# Side-chain replacements in a minibinder against 2-phospho-L-lactate guanylyltransferase

The target is 2-phospho-L-lactate guanylyltransferase from Alphaproteobacteria.

Target sequence: MLKEPRPGRVKTRLGRDIGLTTAAWWFRHQTRRLIRRLEDPRWHLILAVSPDREGLQSRIWPEHIDRLPQGPGTLGDRMARMLRSTPGPTLVIGADIPAVTTSHIALAFQTLNQNASVLGPAPDGGYWLVGLKHPARARQTLFQHVRWSTRHALQDTAKTLPEPTALTATLQDIDTAKDL

Starting binder sequence: NDDDDEKDARDIRRALRLLRRILAGLSARTQRRMYRLFRNYIRAIRARDGAAAAQAYVDLHIGLWRVAFPRNPRLLREFFRVNRVLFHRRISN

Predicted structure:
């Protein structure tokens, strides 16, 4: 399952098989700690929320952090929507990446200084981060034909990214309701 | 119902006042574009069209962020807080 629905920011993950798990994420003490840990003046942190209605009004998340509704479509459509609208280098990261730090985010942005795109691999063949240097320039093929929630997701996604593509740190996401 | 319509009218007026302050000093072309994005959002909200409202919210938020973010972050947060209240009142899952 892929977990990067946030434009340039930490966000609550949207997965096609874990909508209930994503909603439960909003109630998790750990997610509020992650948001606080990743706040940094070097970037604008935005929560990409789902479901749209409940996520936009949820009182679980800090009121001072901006929110965007993920909107309709596939995971690829939702991530493309978040990315293509931003004016500069933008990262989308999964909502449950317990080891992620501001250093990981800063390194990913630094990687975009010399690369058009970046991916943060997960051990299962997915990824916890995707980023674009010039997201407004992304082709319409971005995230098309990706086998989401499979071991192929990283490789399929990389084929759709602007080149050159670099890898950053490998981090594991949490992908089950029992982690709630 | 009539109570929800009255609340919407108050929230829309408040959002417009905030938007005018956010856009103050920007080019007339930029202001017209941002008002059009807000109008598209309100139209989607009034129609109770969840997909259109989500898309219009994203377009408005990112559009304003591009032109106004460094100037008035407090005003932007309040503007979008009001718009989230409108979304919640009118849009079902």
């Amino acid at each position: 399952m892929l977990k990067e629905p946030r434009p340039g920011r930490v966000k609550t993950r949207l997965g096609r098989d874990i909508g209930l798990t994503t909603a439960a994420w909003w109630f998790r003490h750990q997610t509020r700690r992650l948001i606080r840990r990743l706040e940094d003046p070097r970037w604008h942190l935005i929560l990409a929320v789902s479901p749209d209605r409940e996520g936009l009004q949820s009182r679980i998340w800090p009121e001072h952090i901006d929110r965007l509704p993920q909107g309709p479509g596939t995971l690829g459509d939702r991530m493309a929507r978040m990315l293509r609208s931003t004016p500069g280098p933008t990262l989308v990261i999964g909502a449950d990446i317990p080891a992620v730090t501001t250093s990981h985010i800063a390194l990913a942005f630094q990687t975009l200084n010399q690369n058009a795109s970046v991916l943060g691999p997960a051990p299962d063949g997915g990824y916890w981060l995707v980023g674009l240097k010039h997201p407004a320039r992304a082709r319409q093929t971005l995230f098309q034909h990706v086998r989401w929630s499979t071991r192929h997701a990283l490789q399929d996604t990389a084929k759709t990214l602007p080149e050159p593509t670099a890898l950053t740190a490998t981090l594991q996401d949490i992908d089950t309701a029992k982690d709630l | 119902n009539d109570d929800d319509d009255e609340k919407d009218a108050r929230d829309i007026r408040r959002a417009l006042r905030l938007l005018r302050r956010i856009l103050a000093g920007l080019s007339a072309r930029t202001q017209r574009r941002m008002y059009r994005l807000f109008r598209n959002y309100i139209r989607a909200i009034r129609a109770r069209d969840g997909a259109a409202a989500a898309q219009a919210y994203v377009d408005l938020h990112i559009g304003l962020w591009r032109v106004a973010f460094p100037r008035n972050p407090r005003l932007l947060r309040e503007f979008f807080r009001v718009n989230r209240v409108l979304f919640h009142r009118r849009i079902s899952n």

All structures and binding outcomes here are predicted by computation, and none has been measured.

## Trial 1: R84Y

Problem: Is R84Y, in the binder's helix 4, expected to increase affinity for the target?

Solution: No, a decrease is expected. An aromatic ring replaces a flexible, positive side chain, but neither version can be placed reliably on the target, so contacts cannot explain the result. The starting design is kept.

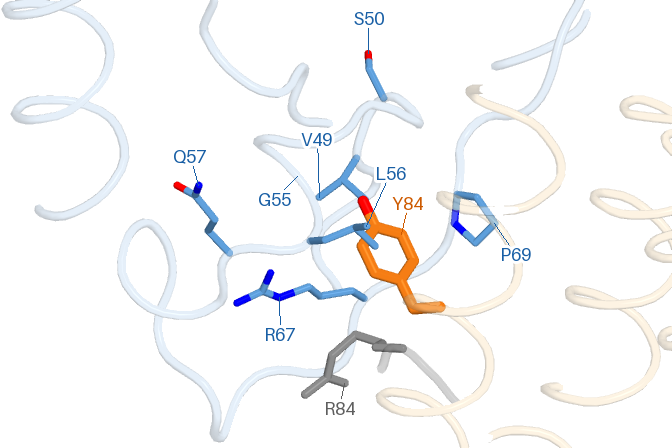
R84Y, with the old side chain in gray, the new one in orange and target residues, including L56, Q57 and R67, in blue. Only one of the repeated predictions is pictured each time, with dashes for its possible hydrogen bonds; the description keeps to bonds found in a majority of the models.

## Trial 2: N93D

Problem: What does N93D, at the binder's C-terminus, do to predicted affinity?

Solution: It raises it. The previously uncertain complex now has a credible arrangement, in which binder D93 rests against target P51 and R53 and hydrogen-bonds to the backbone of target D52, R53 and E54. A carboxylate is a good acceptor for backbone NH groups, which probably outweighs repulsion from nearby target E54. N93D is carried forward.

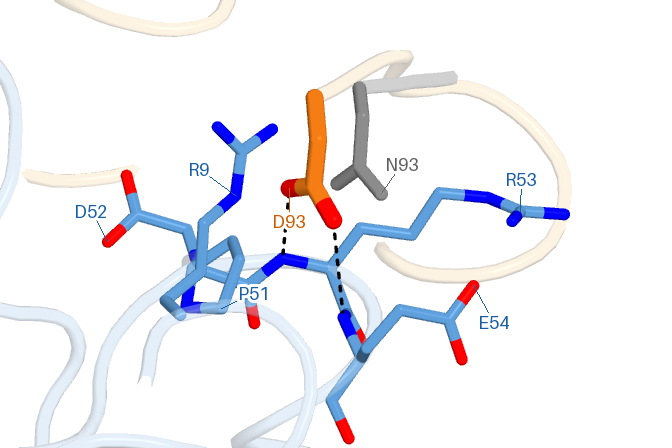
N93D beside target P51, D52, R53 and E54.

## Trial 3: H61K

Problem: What is the expected binding outcome of H61K, in the binder's helix 3?

Solution: Probably diminished binding. Binder H61 lies against target D66 and L68, whereas the lysine variant has no dependable placement. Although lysine could in principle pair with aspartate, the compact ring seems to suit this surface better. H61 stays.

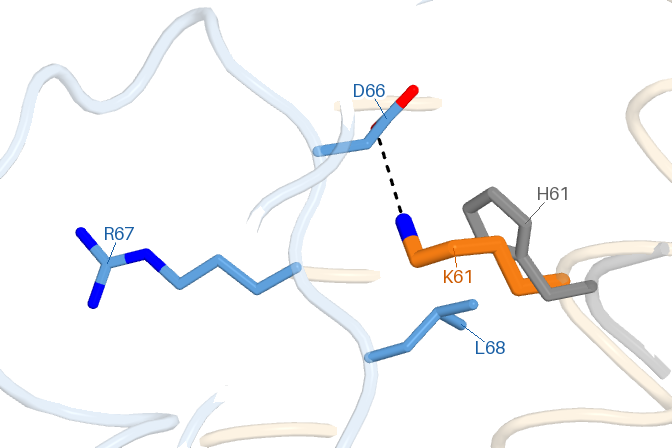
H61K beside target D66, R67 and L68.

## Trial 4: R84Q

Problem: R84Q, in the binder's helix 4: good idea or bad idea for binding?

Solution: Bad idea; predicted binding drops. Binder R84 leans on target L56 and hydrogen-bonds to that residue's backbone, while its own backbone bonds to target Q57. With glutamine, the docking becomes uncertain. A shorter, neutral side chain may be unable to stand in for arginine, so R84 stays.

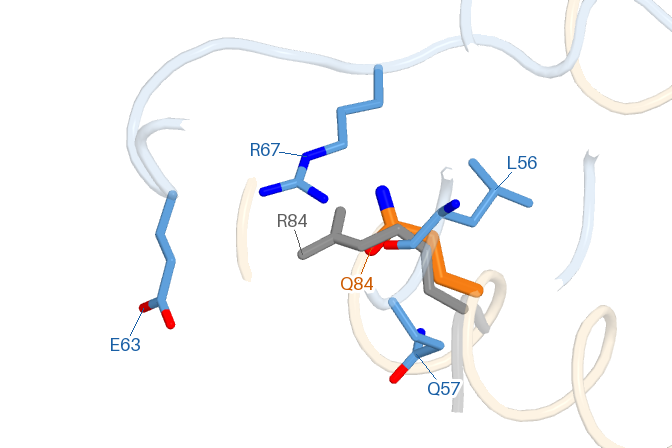
R84Q with target L56, Q57, E63 and R67.

## Trial 5: I62A

Problem: Is I62A, in the binder's helix 3, expected to increase affinity?

Solution: Yes, a large increase is expected. Both side chains touch target S85. With alanine, binder V58 also reaches target R81 and S85, although binder H61 loses its packing against target D66. Removing a bulky, branched group plausibly lets the helix settle closer. I62A joins N93D in the best design so far.

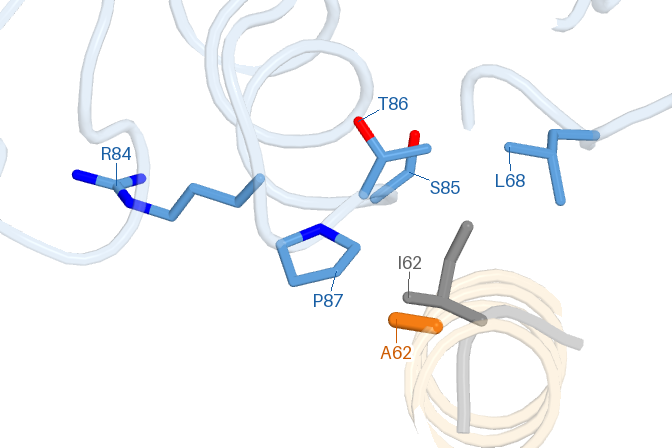
I62A near target S85, T86 and P87.

## Trial 6: F87K

Problem: What does F87K, in the binder's helix 4, do to predicted affinity?

Solution: It reduces it sharply. Binder F87 covers target D52, R53 and L56, while lysine keeps only L56. Binder Q55 and H88 lose packing against target R81 and R53 respectively, and binder D93 loses its bond to the target E54 backbone. A thin, charged chain is apparently a poor substitute for the broad ring. F87 stays.

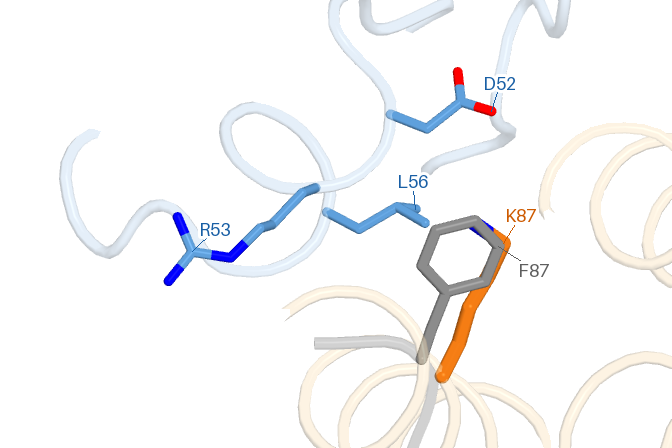
F87K with target D52, R53 and L56.

## Trial 7: I91N

Problem: What is the expected binding outcome of I91N, in the binder's C-terminal loop?

Solution: Probably much weaker binding. The backbone of binder residue 91 bonds to target R53 either way. However, binder D93 loses its contact with target P51 and its bond to the target D52 backbone, and binder Q55 no longer rests against target R81. Isoleucine may help indirectly, by positioning the tail. I91 stays.

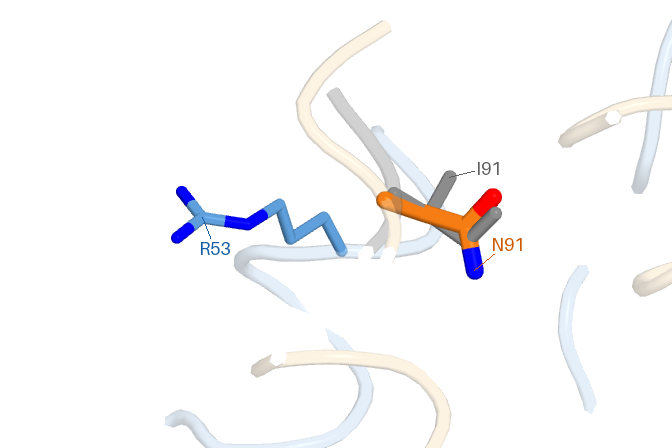
I91N next to target R53.

## Trial 8: Q55W

Problem: Q55W, in the binder's helix 3: good idea or bad idea for binding?

Solution: Bad idea; modelled binding falls steeply. Binder Q55 both touches and hydrogen-bonds to target R81. Tryptophan keeps the contact but not the bond, and binder V58 parts from target P69. The likely cost is exchanging an oxygen that accepts a bond from arginine for a bulky ring. Q55 stays.

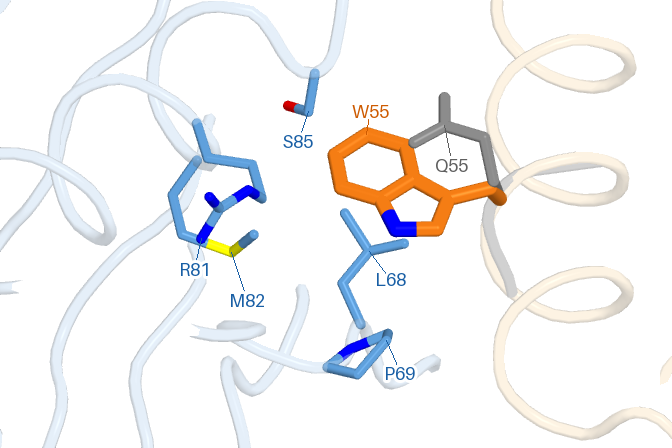
Q55W near target P69, R81 and M82, with the old binder overlaid on the new pose.

## Trial 9: W65R

Problem: Is W65R, in the binder's helix 3, expected to increase affinity?

Solution: No, essentially no change is expected. Binder W65 sits against target H44 and P87. Arginine gives up P87 but still touches H44 and adds a hydrogen bond to it, so the gain and loss may cancel. The best design so far keeps W65.

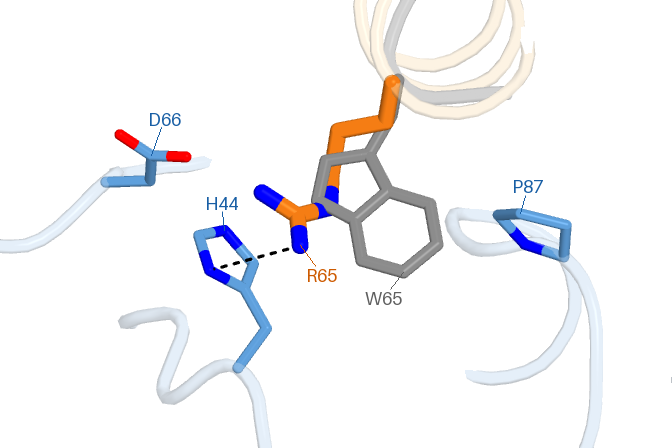
W65R with target H44, D66 and P87.

## Trial 10: I91E

Problem: What does I91E, in the binder's C-terminal loop, do to predicted affinity?

Solution: It reduces it. Binder I91 bonds through its backbone to target R53, which glutamate only grazes. Binder D93 also loses target P51 and its bonds to the backbone of target D52 and R53. As with asparagine, a polar replacement seems to unsettle the tail. I91 stays.

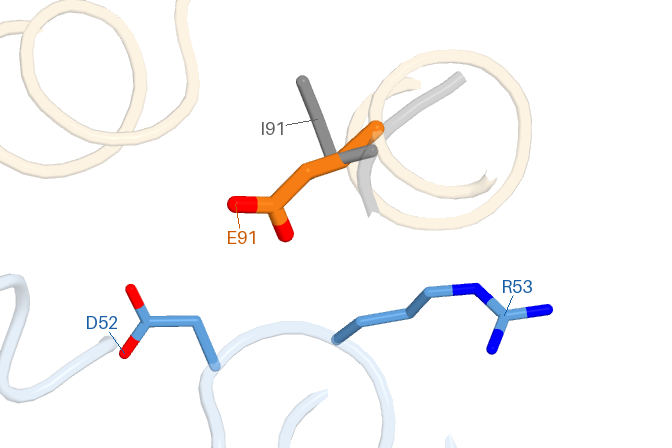
I91E beside target D52 and R53.

## Trial 11: F87L

Problem: What is the expected binding outcome of F87L, in the binder's helix 4?

Solution: Probably diminished binding. Leucine keeps target L56 and reaches P69, but gives up the ring's contacts with D52 and R53. The backbones of binder H88 and I91 also lose their bonds to target R53. New contacts form, including bonds from binder A62 and H88 to the backbone of target S85 and R53 respectively, but apparently do not compensate. Hydrophobicity alone seems insufficient here, and F87 stays.

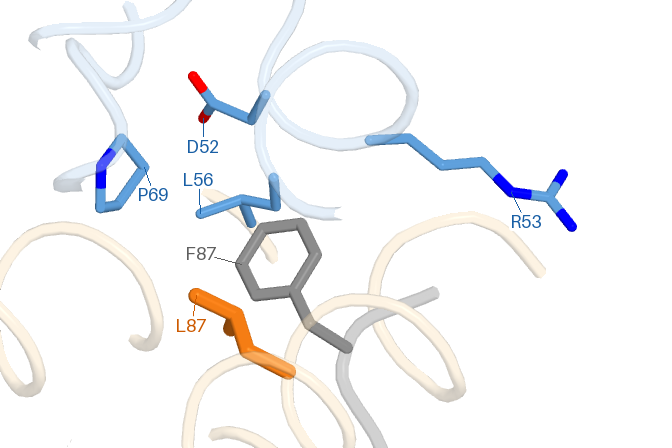
F87L among target D52, R53, L56 and P69.

## Trial 12: R84D

Problem: R84D, in the binder's helix 4: good idea or bad idea for binding?

Solution: Bad idea; computed binding drops a long way. Binder R84 sits near the similarly charged target R67, and aspartate removes that repulsion. Yet it only touches target L56, losing the hydrogen bonds to the L56 backbone and to Q57. Binder R77 picks up target H64, while binder Q55 loses packing against target R81. Tyrosine, glutamine and aspartate all fall short, suggesting that arginine's reach and hydrogen-bond donors matter more than the repulsion. R84 stays.

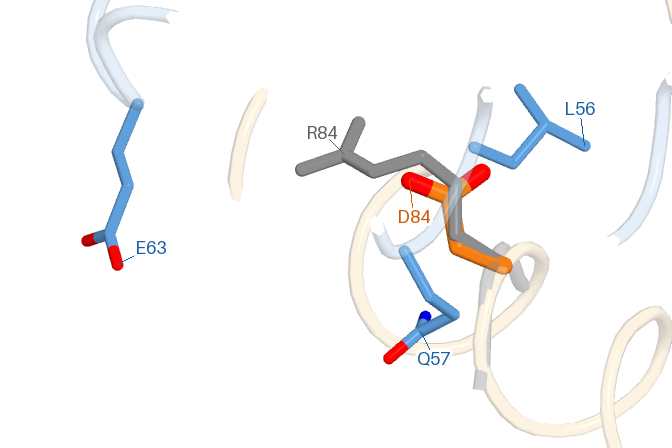
R84D with target L56, Q57 and E63.

## Trial 13: V58I

Problem: Is V58I, in the binder's helix 3, expected to increase affinity?

Solution: Yes, an increase is expected. Isoleucine keeps valine's contacts with target P69, R81 and S85 and adds M82, so its extra carbon probably fills spare room. Binder R77 also gains a salt bridge to target D66, while binder Q55, A62 and R66 lose packing against target R81, S85 and P87 respectively. V58I is carried forward with I62A and N93D.

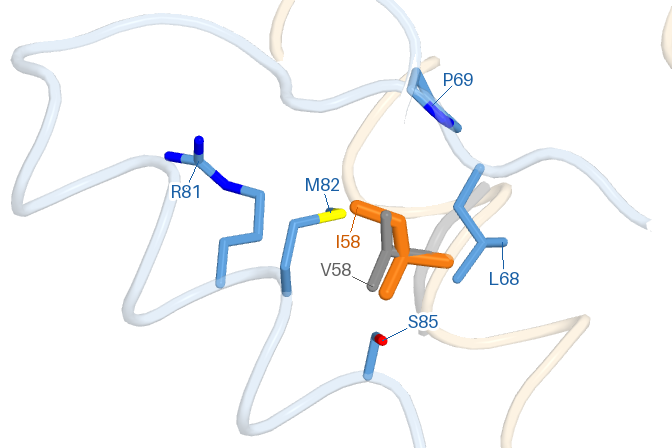
V58I among target P69, R81, M82 and S85.

## Trial 14: I58M

Problem: What does I58M, in the binder's helix 3, do to predicted affinity?

Solution: It reduces it greatly. Binder I58 nestles among target P69, R81, M82 and S85, but the methionine variant cannot be docked with confidence. The site may prefer a compact, branched shape to a long, flexible one, though there are no reliable new contacts to confirm this. I58 stays.

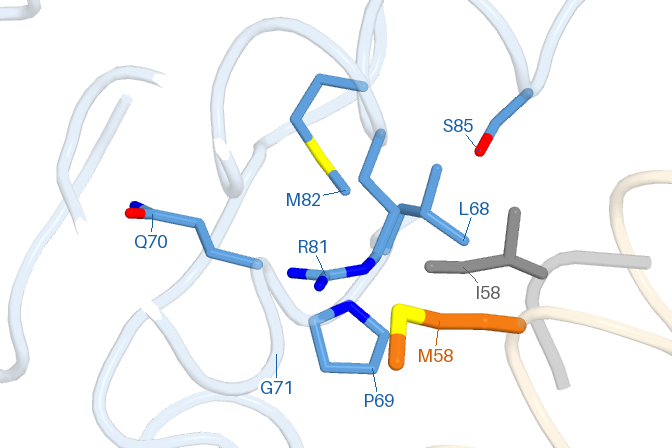
I58M with target P69, R81, M82 and S85.

## Trial 15: R77K

Problem: What is the expected binding outcome of R77K, in the binder's helix 4?

Solution: Probably diminished binding. Both side chains form a salt bridge with target D66, and lysine adds a hydrogen bond to the target H64 backbone. The contacts therefore do not explain the decline. R77 stays.

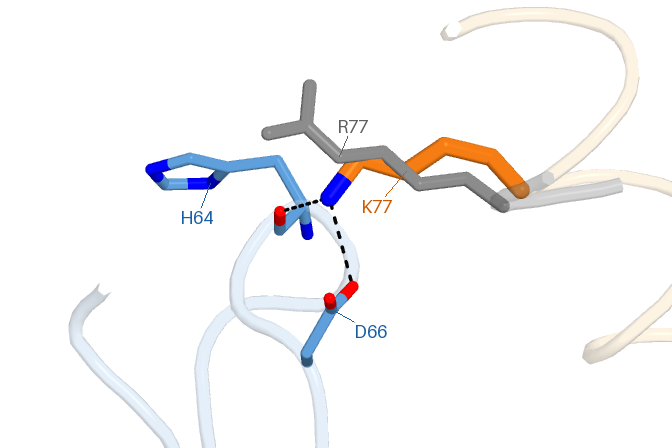
R77K beside target H64 and D66.

## Trial 16: A62H

Problem: A62H, in the binder's helix 3: good idea or bad idea for binding?

Solution: Bad idea; predicted binding drops. Binder A62 just brushes target S85. Histidine presses against target S85, T86 and P87, but the salt bridge from binder R77 to target D66 disappears. Both histidine and isoleucine trail alanine, which suggests that bulk here hinders the fit elsewhere. A62 stays.

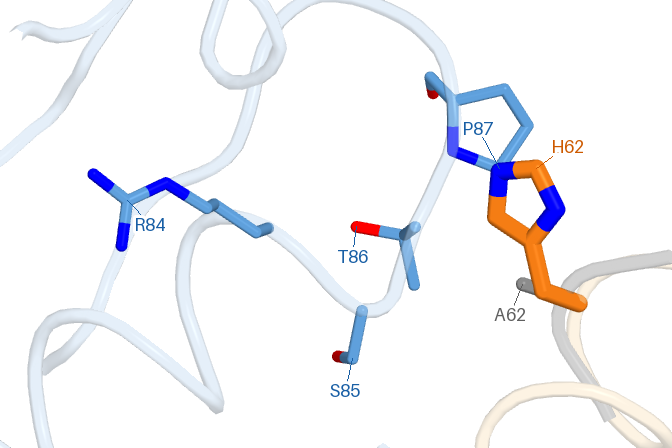
A62H near target S85, T86 and P87.

## The design with V58I, I62A and N93D

The best design overall carries these three replacements and ranks far above the start in predicted binding, with a confidently modelled interface.

Final binder sequence: NDDDDEKDARDIRRALRLLRRILAGLSARTQRRMYRLFRNYIRAIRARDGAAAAQAYIDLHAGLWRVAFPRNPRLLREFFRVNRVLFHRRISD

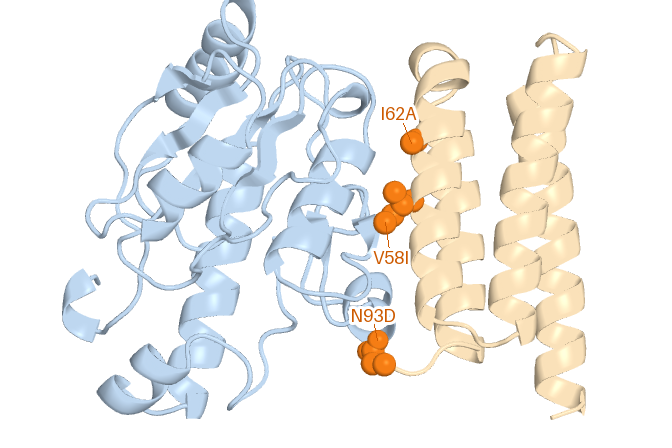
The final complex, with the target in pale blue, the binder in pale orange and the side chains that differ from the start as orange spheres.

## What this target wants from a binder

Along the binder's helix 3, the predictions favor closely matched sizes: a branched isoleucine at 58 against target P69, R81, M82 and S85, and a small alanine at 62. They also favor a hydrogen-bond acceptor, glutamine, at 55 facing target R81, and a histidine ring at 61 beside target D66 and L68. Binder position 65 is more tolerant, with tryptophan and arginine faring about equally.

In the binder's helix 4 and tail, the predictions favor arginine at 77 to pair with target D66, arginine at 84 to reach the target L56 backbone, and an aromatic phenylalanine at 87 across target D52, R53 and L56. A hydrophobic isoleucine at 91 appears to support the aspartate at 93, which bonds to the target backbone from D52 to E54.

On the binder, the predictions argue against bulk at 55 or 62, methionine at 58, lysine at 61 or 77, polar side chains at 91, and giving up R84 or F87. Even conservative replacements can lower predicted affinity, so each is best judged by its effect on the whole interface.